Side-chain swaps in a minibinder against a Thermoanaerobacter antiterminator

The surface covered by the binder was a mostly helical face of a transcriptional antiterminator from Thermoanaerobacter, where hydrophobic side chains lay among charged residues and histidines. The binder was a helical protein of 81 residues. All structures and binding effects described here are computed estimates, untested by experiment.

Target sequence: MYRVIKVLNNNVCMAKDDKNVECIVVGKGIGFGKRPGDIIEEDKLEKIFYVQEDVNKIKFSELMEKIRGDVIGIAEEIIAMAERIKSKKLNEHIHIALADHIAFAIERINMGIEIKTLLI

Starting binder: MSISEQFDEFMRRYGKTPKQRRVIRRFFRFIAYSDDVDEALDAIEEILESGNEEELEELLEKYEELDEAIEEALEEAKRRQ

Predicted starting complex, target first:
Amino acid sequence: MYRVIKVLNNNVCMAKDDKNVECIVVGKGIGFGKRPGDIIEEDKLEKIFYVQEDVNKIKFSELMEKIRGDVIGIAEEIIAMAERIKSKKLNEHIHIALADHIAFAIERINMGIEIKTLLI
Amino acid sequence: MSISEQFDEFMRRYGKTPKQRRVIRRFFRFIAYSDDVDEALDAIEEILESGNEEELEELLEKYEELDEAIEEALEEAKRRQ
């Protein structure tokens, strides 16, 4: 049983399990109409992500404070799609790395720093 | 090897279809300024090797949502000035 801590978007929530351990839950419609304290509909659950290393928990928590929840939610959906395509879990570091890259890009654009991209 | 050289190599090896090329462009947009890209490069390589066209299209749609969310966040920051 999973309880909502925060809805990131319609498809992604932060939640706690029965042992009060924080996780990210991903599934189509899993966050729709939900509020903190609500129970996750487990039939919509596609993926659960637990941050295992303590240093990564701190880093992820800091990123959650810097970046809008809906942006984090989209990033977690991308990771879940990649894992589905690959048919296995990616390294825990990808959750941190993707969010960190997004935060870095946003900070540079906000400060007016010109960012050269490989994409034209 | 630079990020630019890695991009050209990925395009040559894995950019066989328009969708694959778009996946490569979107992914490299976000890692261009990172110091540690090896895990990210390994992940995208596996996705390009394994993904079918429908899966790649779904992934591209999510990247477009991400780009829109980032642009909205930027415009909010400008309004707070």
């Amino acid at each position: 049983m999973y309880r909502v801590i925060k809805v990131l978007n319609n498809n992604v929530c932060m939640a706690k399990d029965d042992k009060n351990v924080e996780c990210i839950v991903v599934g189509k419609g899993i966050g729709f109409g939900k509020r903190p304290g609500d129970i996750i509909e487990e039939d919509k659950l596609e993926k659960i992500f637990y941050v295992q290393e303590d240093v990564n928990k701190i880093k992820f928590s800091e990123l959650m404070e810097k970046i809008r929840g809906d942006v984090i939610g989209i990033a977690e959906e991308i990771i879940a799609m990649a894992e589905r395509i690959k048919s296995k879990k990616l390294n825990e570091h990808i959750h941190i790395a993707l969010a960190d890259h997004i935060a870095f890009a946003i900070e540079r654009i906000n400060m007016g720093i010109e960012i050269k991209t490989l994409l034209i | 090897m630079s990020i630019s050289e890695q991009f050209d190599e990925f395009m040559r090896r894995y950019g066989k279809t328009p969708k694959q090329r778009r996946v490569i462009r979107r992914f490299f947009r976000f890692i261009a300024y990172s110091d540690d890209v090896d895990e990210a490069l390994d992940a995208i390589e596996e996705i390009l090797e394994s993904g079918n066209e429908e899966e790649l299209e779904e992934l591209l749609e999510k990247y477009e949502e991400l780009d829109e969310a980032i642009e909205e966040a930027l415009e909010e920051a400008k309004r707070r000035q």

In the starting model, the binder's third and fourth helices covered target I74, I78, I85 and I102, with salt bridges to target R68, E77 and K86. Each design made swaps in the current lead, initially this starting binder, and was compared with it.

The first design was R29Y+K62E. Binder R29 grazed target L119, while K62 lay against target E77, I78 and M81 and formed a salt bridge with E77. Predicted affinity fell. The variant could not be placed reliably on the target. A glutamate facing E77 might be repelled, although R29Y could also have contributed.

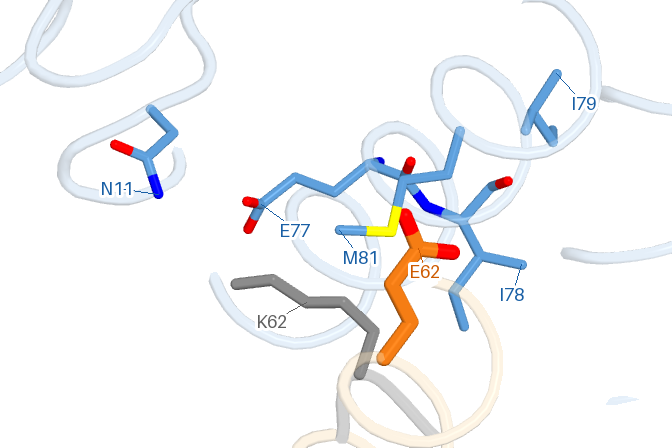
K62E laid onto the earlier pose, with the old side chain gray, the new one orange, and target E77, I78 and M81 blue. In every panel, a dashed line is a polar contact in that particular model; the text goes by what most predictions agree on, which may be fewer bonds.

Next came A32L+E39R. Binder A32, in a loop, had no steady contact, and E39, in the third helix, hydrogen-bonded to target H93. With these swaps in place, modeled binding fell. No dependable pose emerged, but arginine may have been a poor substitute for an acid that could accept a hydrogen bond from histidine.

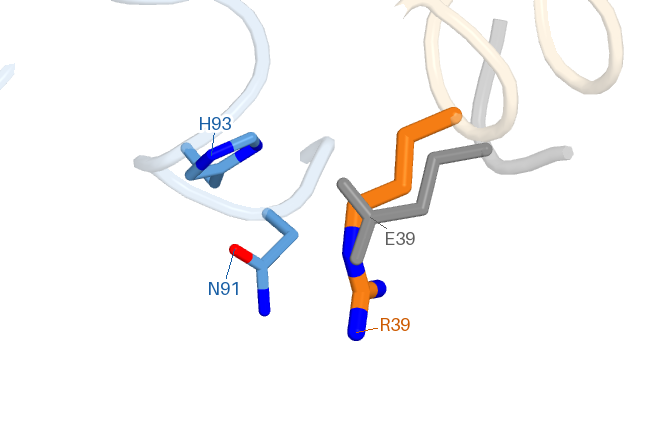
E39R near target N91 and H93.

K62F+L66I changed the same lysine along with binder L66, which rested on target I74, I78 and I102. The predicted outcome was a loss of affinity. The pose was uncertain, so neither the missing charge nor the altered branching could be singled out.

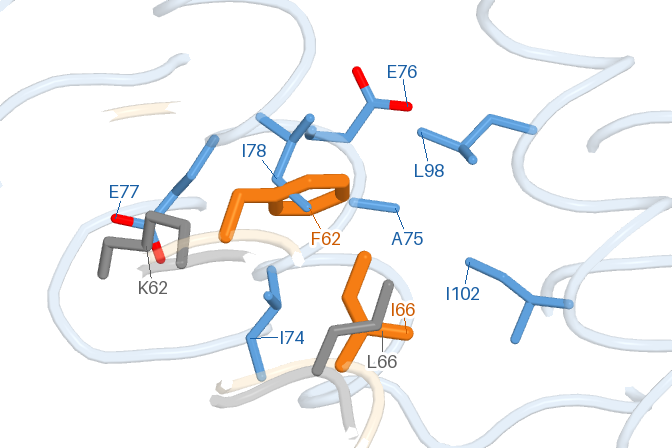
K62F+L66I laid onto the earlier pose, near target I74, E77, I78 and I102.

F7Y+K62L altered binder F7, a first-helix residue touching target L119, and again removed the lysine paired with target E77. It yielded what was expected to be a looser binder. The model settled on no clear arrangement, leaving the cause open.

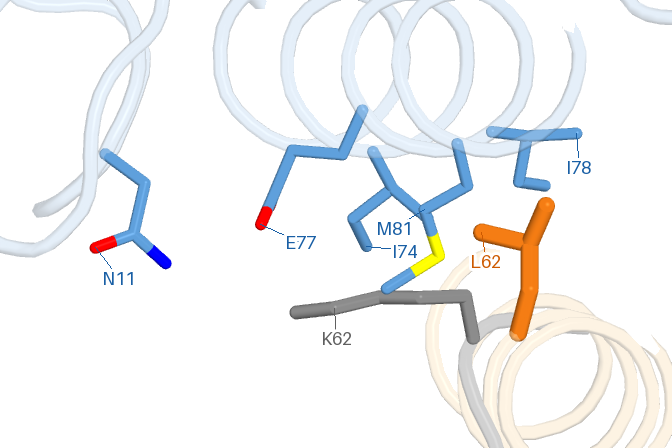
K62L laid onto the earlier pose, near target E77, I78 and M81.

F28L+K62R combined a swap at binder F28, which had no steady contact, with arginine opposite target E77. In the prediction, the pair seemed to disfavor complex formation, and the pose was again unreliable. Keeping the positive charge was not enough here, though F28L might have disturbed the binder's own fold.

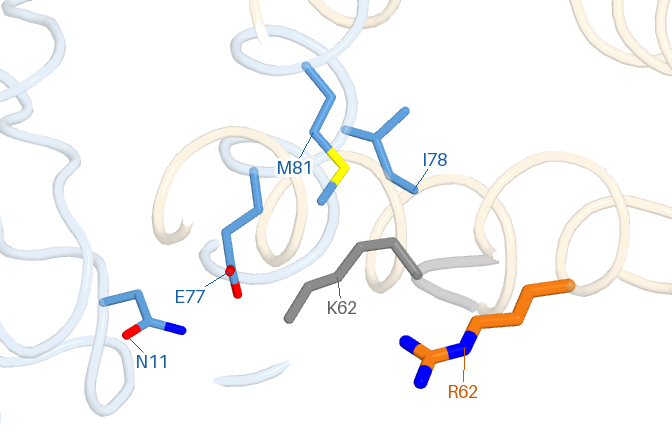
K62R laid onto the earlier pose, near target E77, I78 and M81.

In A40S+E65R, binder A40 of the third helix had only brushed target I94, and E65 of the fourth had touched target I74 while sitting close to the like-charged E77. Predicted affinity rose. S40 hydrogen-bonded to target H101, and R65 kept the I74 contact while forming a salt bridge with E77. A new polar bond and a repulsion turned into attraction probably both helped. This design became the current lead.

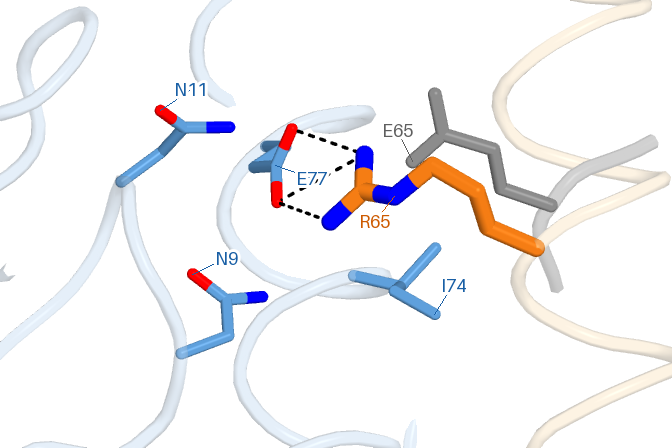
E65R near target I74 and E77.

I3F+E58W changed binder I3, which made no steady contact, and E58, which touched target M81 and paired with target R84. Modeled binding fell sharply. F3 still made no steady contact. W58 spread over target E77, I78 and M81, but the R84 bridge vanished, as did a hydrogen bond from binder D36 to target H93. The added bulk apparently did not repay these losses.

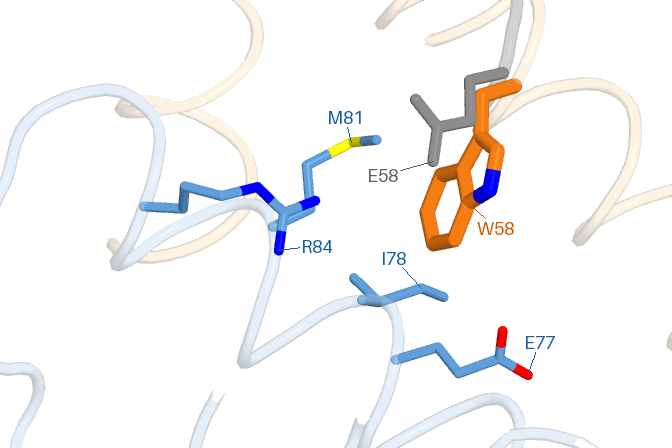
E58W near target E77, I78, M81 and R84.

Y33W+E39G replaced binder Y33, a loop residue that lay against target F104 and R108 and hydrogen-bonded to T117, and E39, which touched target N91, H93 and I94. A large loss of affinity was predicted, with no trustworthy pose. Tryptophan lacks the tyrosine hydroxyl, and glycine both removes a side chain and tends to destabilize helices, so either could have been responsible.

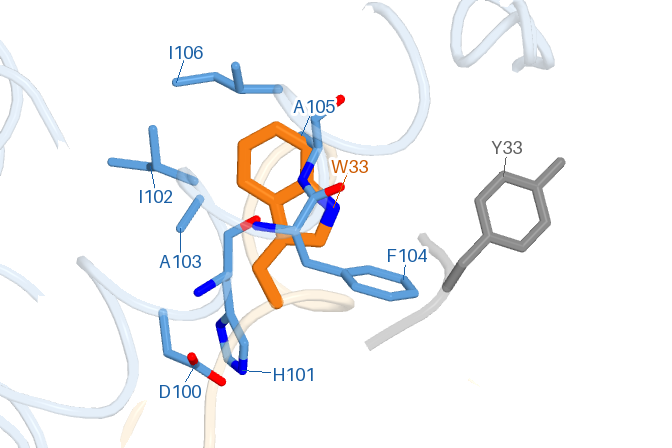
Y33W laid onto the earlier pose, near target H101, F104 and A105.

L66F+E72K altered binder L66, now against target V71, I74 and I102, and E72, which formed a salt bridge with target R68 near D70. The result was a looser binder in the model. The pose shifted, F66 lost V71, and K72 placed a positive charge beside R68. Repulsion and a poorly fitting ring were both plausible causes.

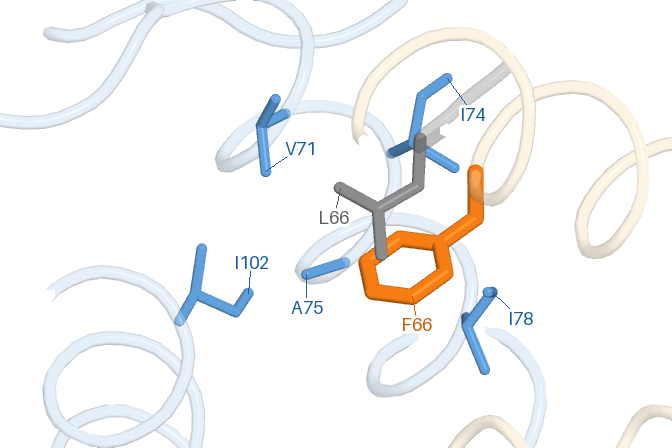
L66F near target V71, I74 and I102.

S40A+L66I removed the binder hydroxyl bonded to target H101 and reshaped the leucine touching target V71, I74 and I102. Computationally, this seemed to disfavor the complex. A40 only skimmed target I94 and H101, although binder S34 picked up a hydrogen bond to H101. I66, like F66, missed V71, suggesting that leucine's shape fitted better, but the swaps were not separated.

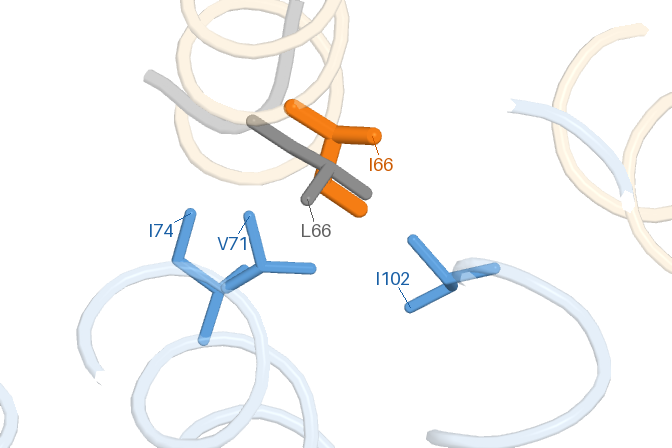
L66I near target V71, I74 and I102.

In A43I+E55D, binder A43 of the third helix had barely reached target A82, L90 and I94, while E55 touched target M81 and I85 and paired with R84. Predicted affinity rose. I43 settled against target I94 and L98, and D55 retained the glutamate's contacts. Better filling of a hydrophobic gap was the likelier explanation, though the shorter acid may have contributed. Both swaps passed into the current lead.

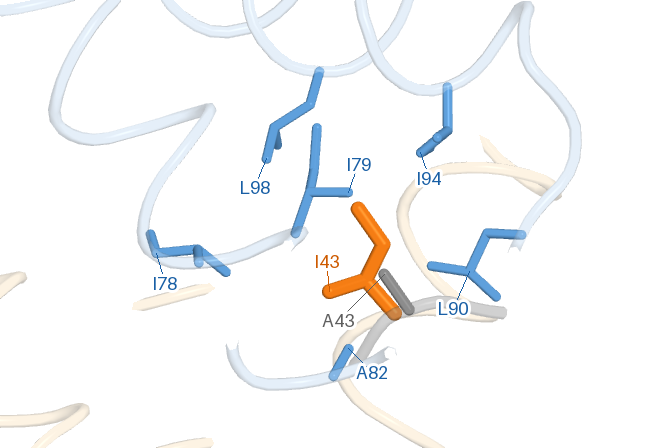
A43I near target A82, L90, I94 and L98.

R65W+E72F put aromatic rings in place of binder R65, which touched target I74 and bridged to E77, and E72, which bridged to target R68. Modeled binding fell steeply, and the variant had no reliable placement. Neither ring could form a salt bridge, which probably mattered on this charged part of the surface.

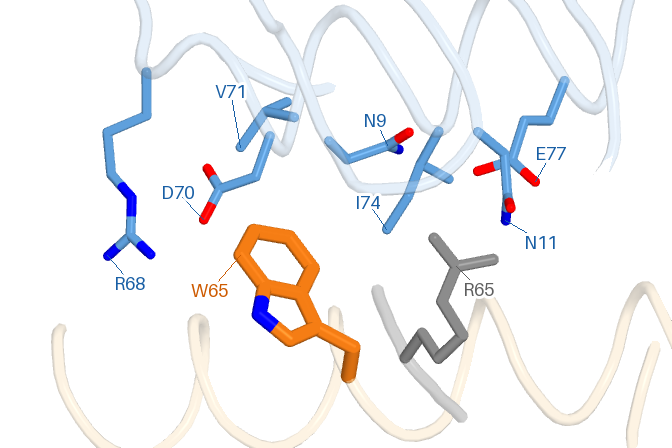
R65W near target R68, I74 and E77.

K62L+L74E changed binder K62, which touched target I78 and paired with E77, and binder L74, which rested on target N110. The prediction was essentially no change in affinity, and the current lead was kept. L62 touched target I74 and E77, while E74 stayed against N110. The lysine's bridge thus seemed dispensable here, perhaps because binder R65 now also paired with E77.

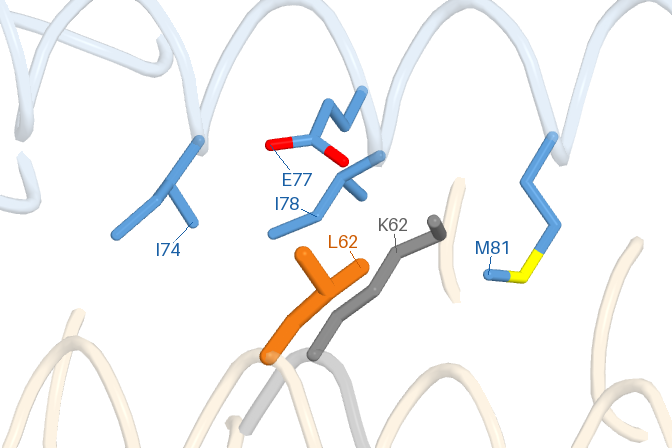
K62L near target I74, E77 and I78.

A69L+L74E enlarged binder A69, a fourth-helix residue in marginal contact with target R68, D70 and V71, and again replaced the leucine beside target N110. It yielded a binder predicted to be tighter. L69 lay against D70 and V71, whereas E74 only grazed target I109 and N110. Elsewhere, binder F7, R29 and F30 gained contacts with target L118, I109 and I106, respectively. Since L74E had also appeared in the neutral design, the fuller packing of L69 was the more likely source, though it was never tried alone. This became the current lead.

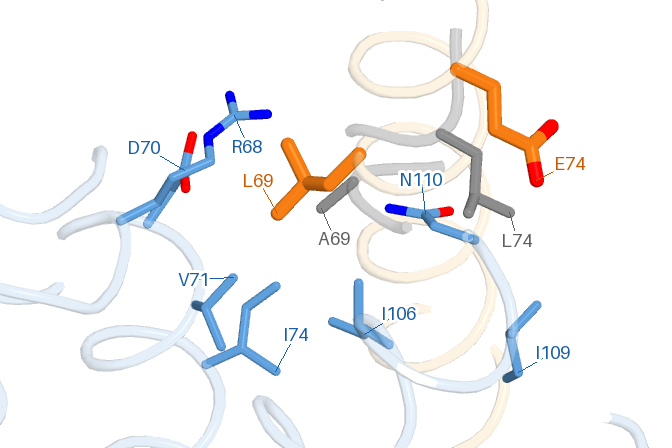
A69L+L74E near target D70, V71, I109 and N110.

F7Y+K62L was then applied to this lead, in which binder F7 touched target L118 and K62 paired with target E77. The pair seemed to strongly disfavor the modeled complex, and no dependable pose was found. The earlier tolerance of K62L cast suspicion on the tyrosine hydroxyl in a hydrophobic spot, although the background had also changed.

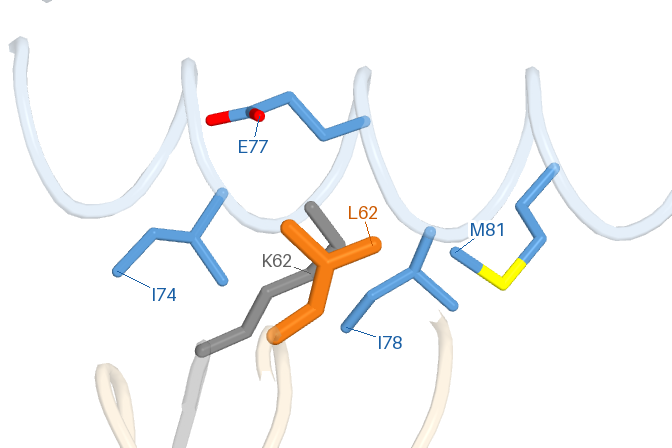
K62L near target I74, E77 and I78.

F7Y+F30L changed the same phenylalanine beside target L118, together with binder F30 of the second helix, which lay on target I102 and I106. Predicted affinity fell. Y7 touched target L119 instead, L30 barely reached target H101, I102 and A105, and binder R29 and Y33 lost target I109. The smaller leucine probably underfilled its site, and Y7 may have added to the loss.

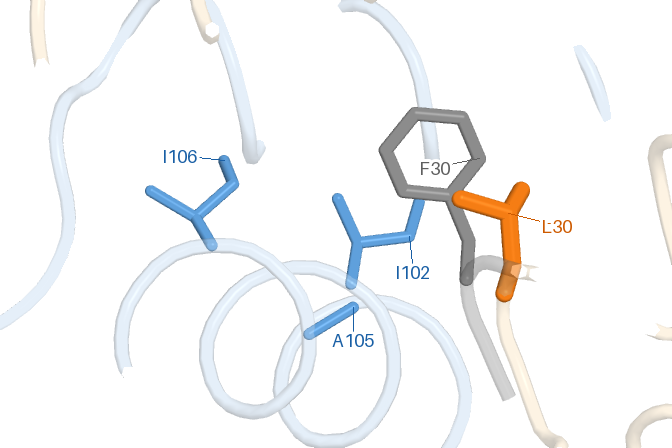
F30L near target I102, A105 and I106.

The best design overall carried A40S+A43I+E55D+E65R+A69L+L74E. Its predicted binding was far better than that of the start, and its interface was modeled with confidence.

Final binder: MSISEQFDEFMRRYGKTPKQRRVIRRFFRFIAYSDDVDESLDIIEEILESGNEEDLEELLEKYERLDELIEEAEEEAKRRQ

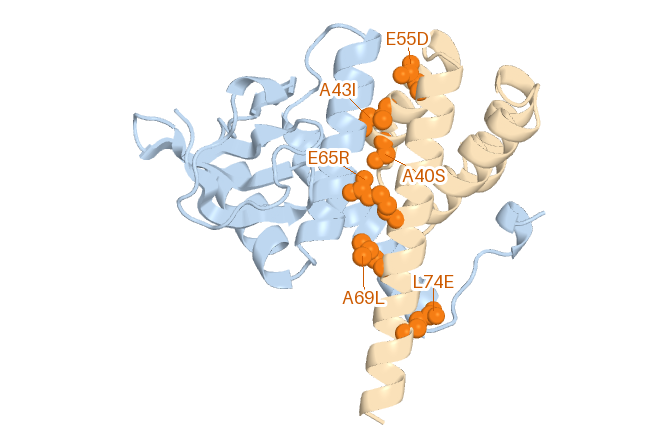
The whole final complex, with the target pale blue, the binder pale orange and the side chains that differ from the start as orange spheres.

The predictions favored well-fitted hydrophobic side chains on this target: binder I43 against target L90 and I94, L66 against target I74 and I102, L69 against target V71, F30 against target I102 and I106, and F7 against target L118. Binder Y33 covered the patch around target F104 and I109. Among the polar contacts, they favored arginine at binder position 65 facing target E77, acids at 55 and 72 facing target R84 and R68, and hydrogen-bonding side chains at 39 and 40 for target H93 and H101. Positions 62 and 74 appeared more tolerant in at least one background.

The models argued against placing like charges together, trading the salt bridges at binder positions 58, 65 or 72 for aromatic bulk, reshaping L66, shrinking F30 or adding a hydroxyl to F7. Because every design paired its swaps, these preferences remained inferences about individual residues.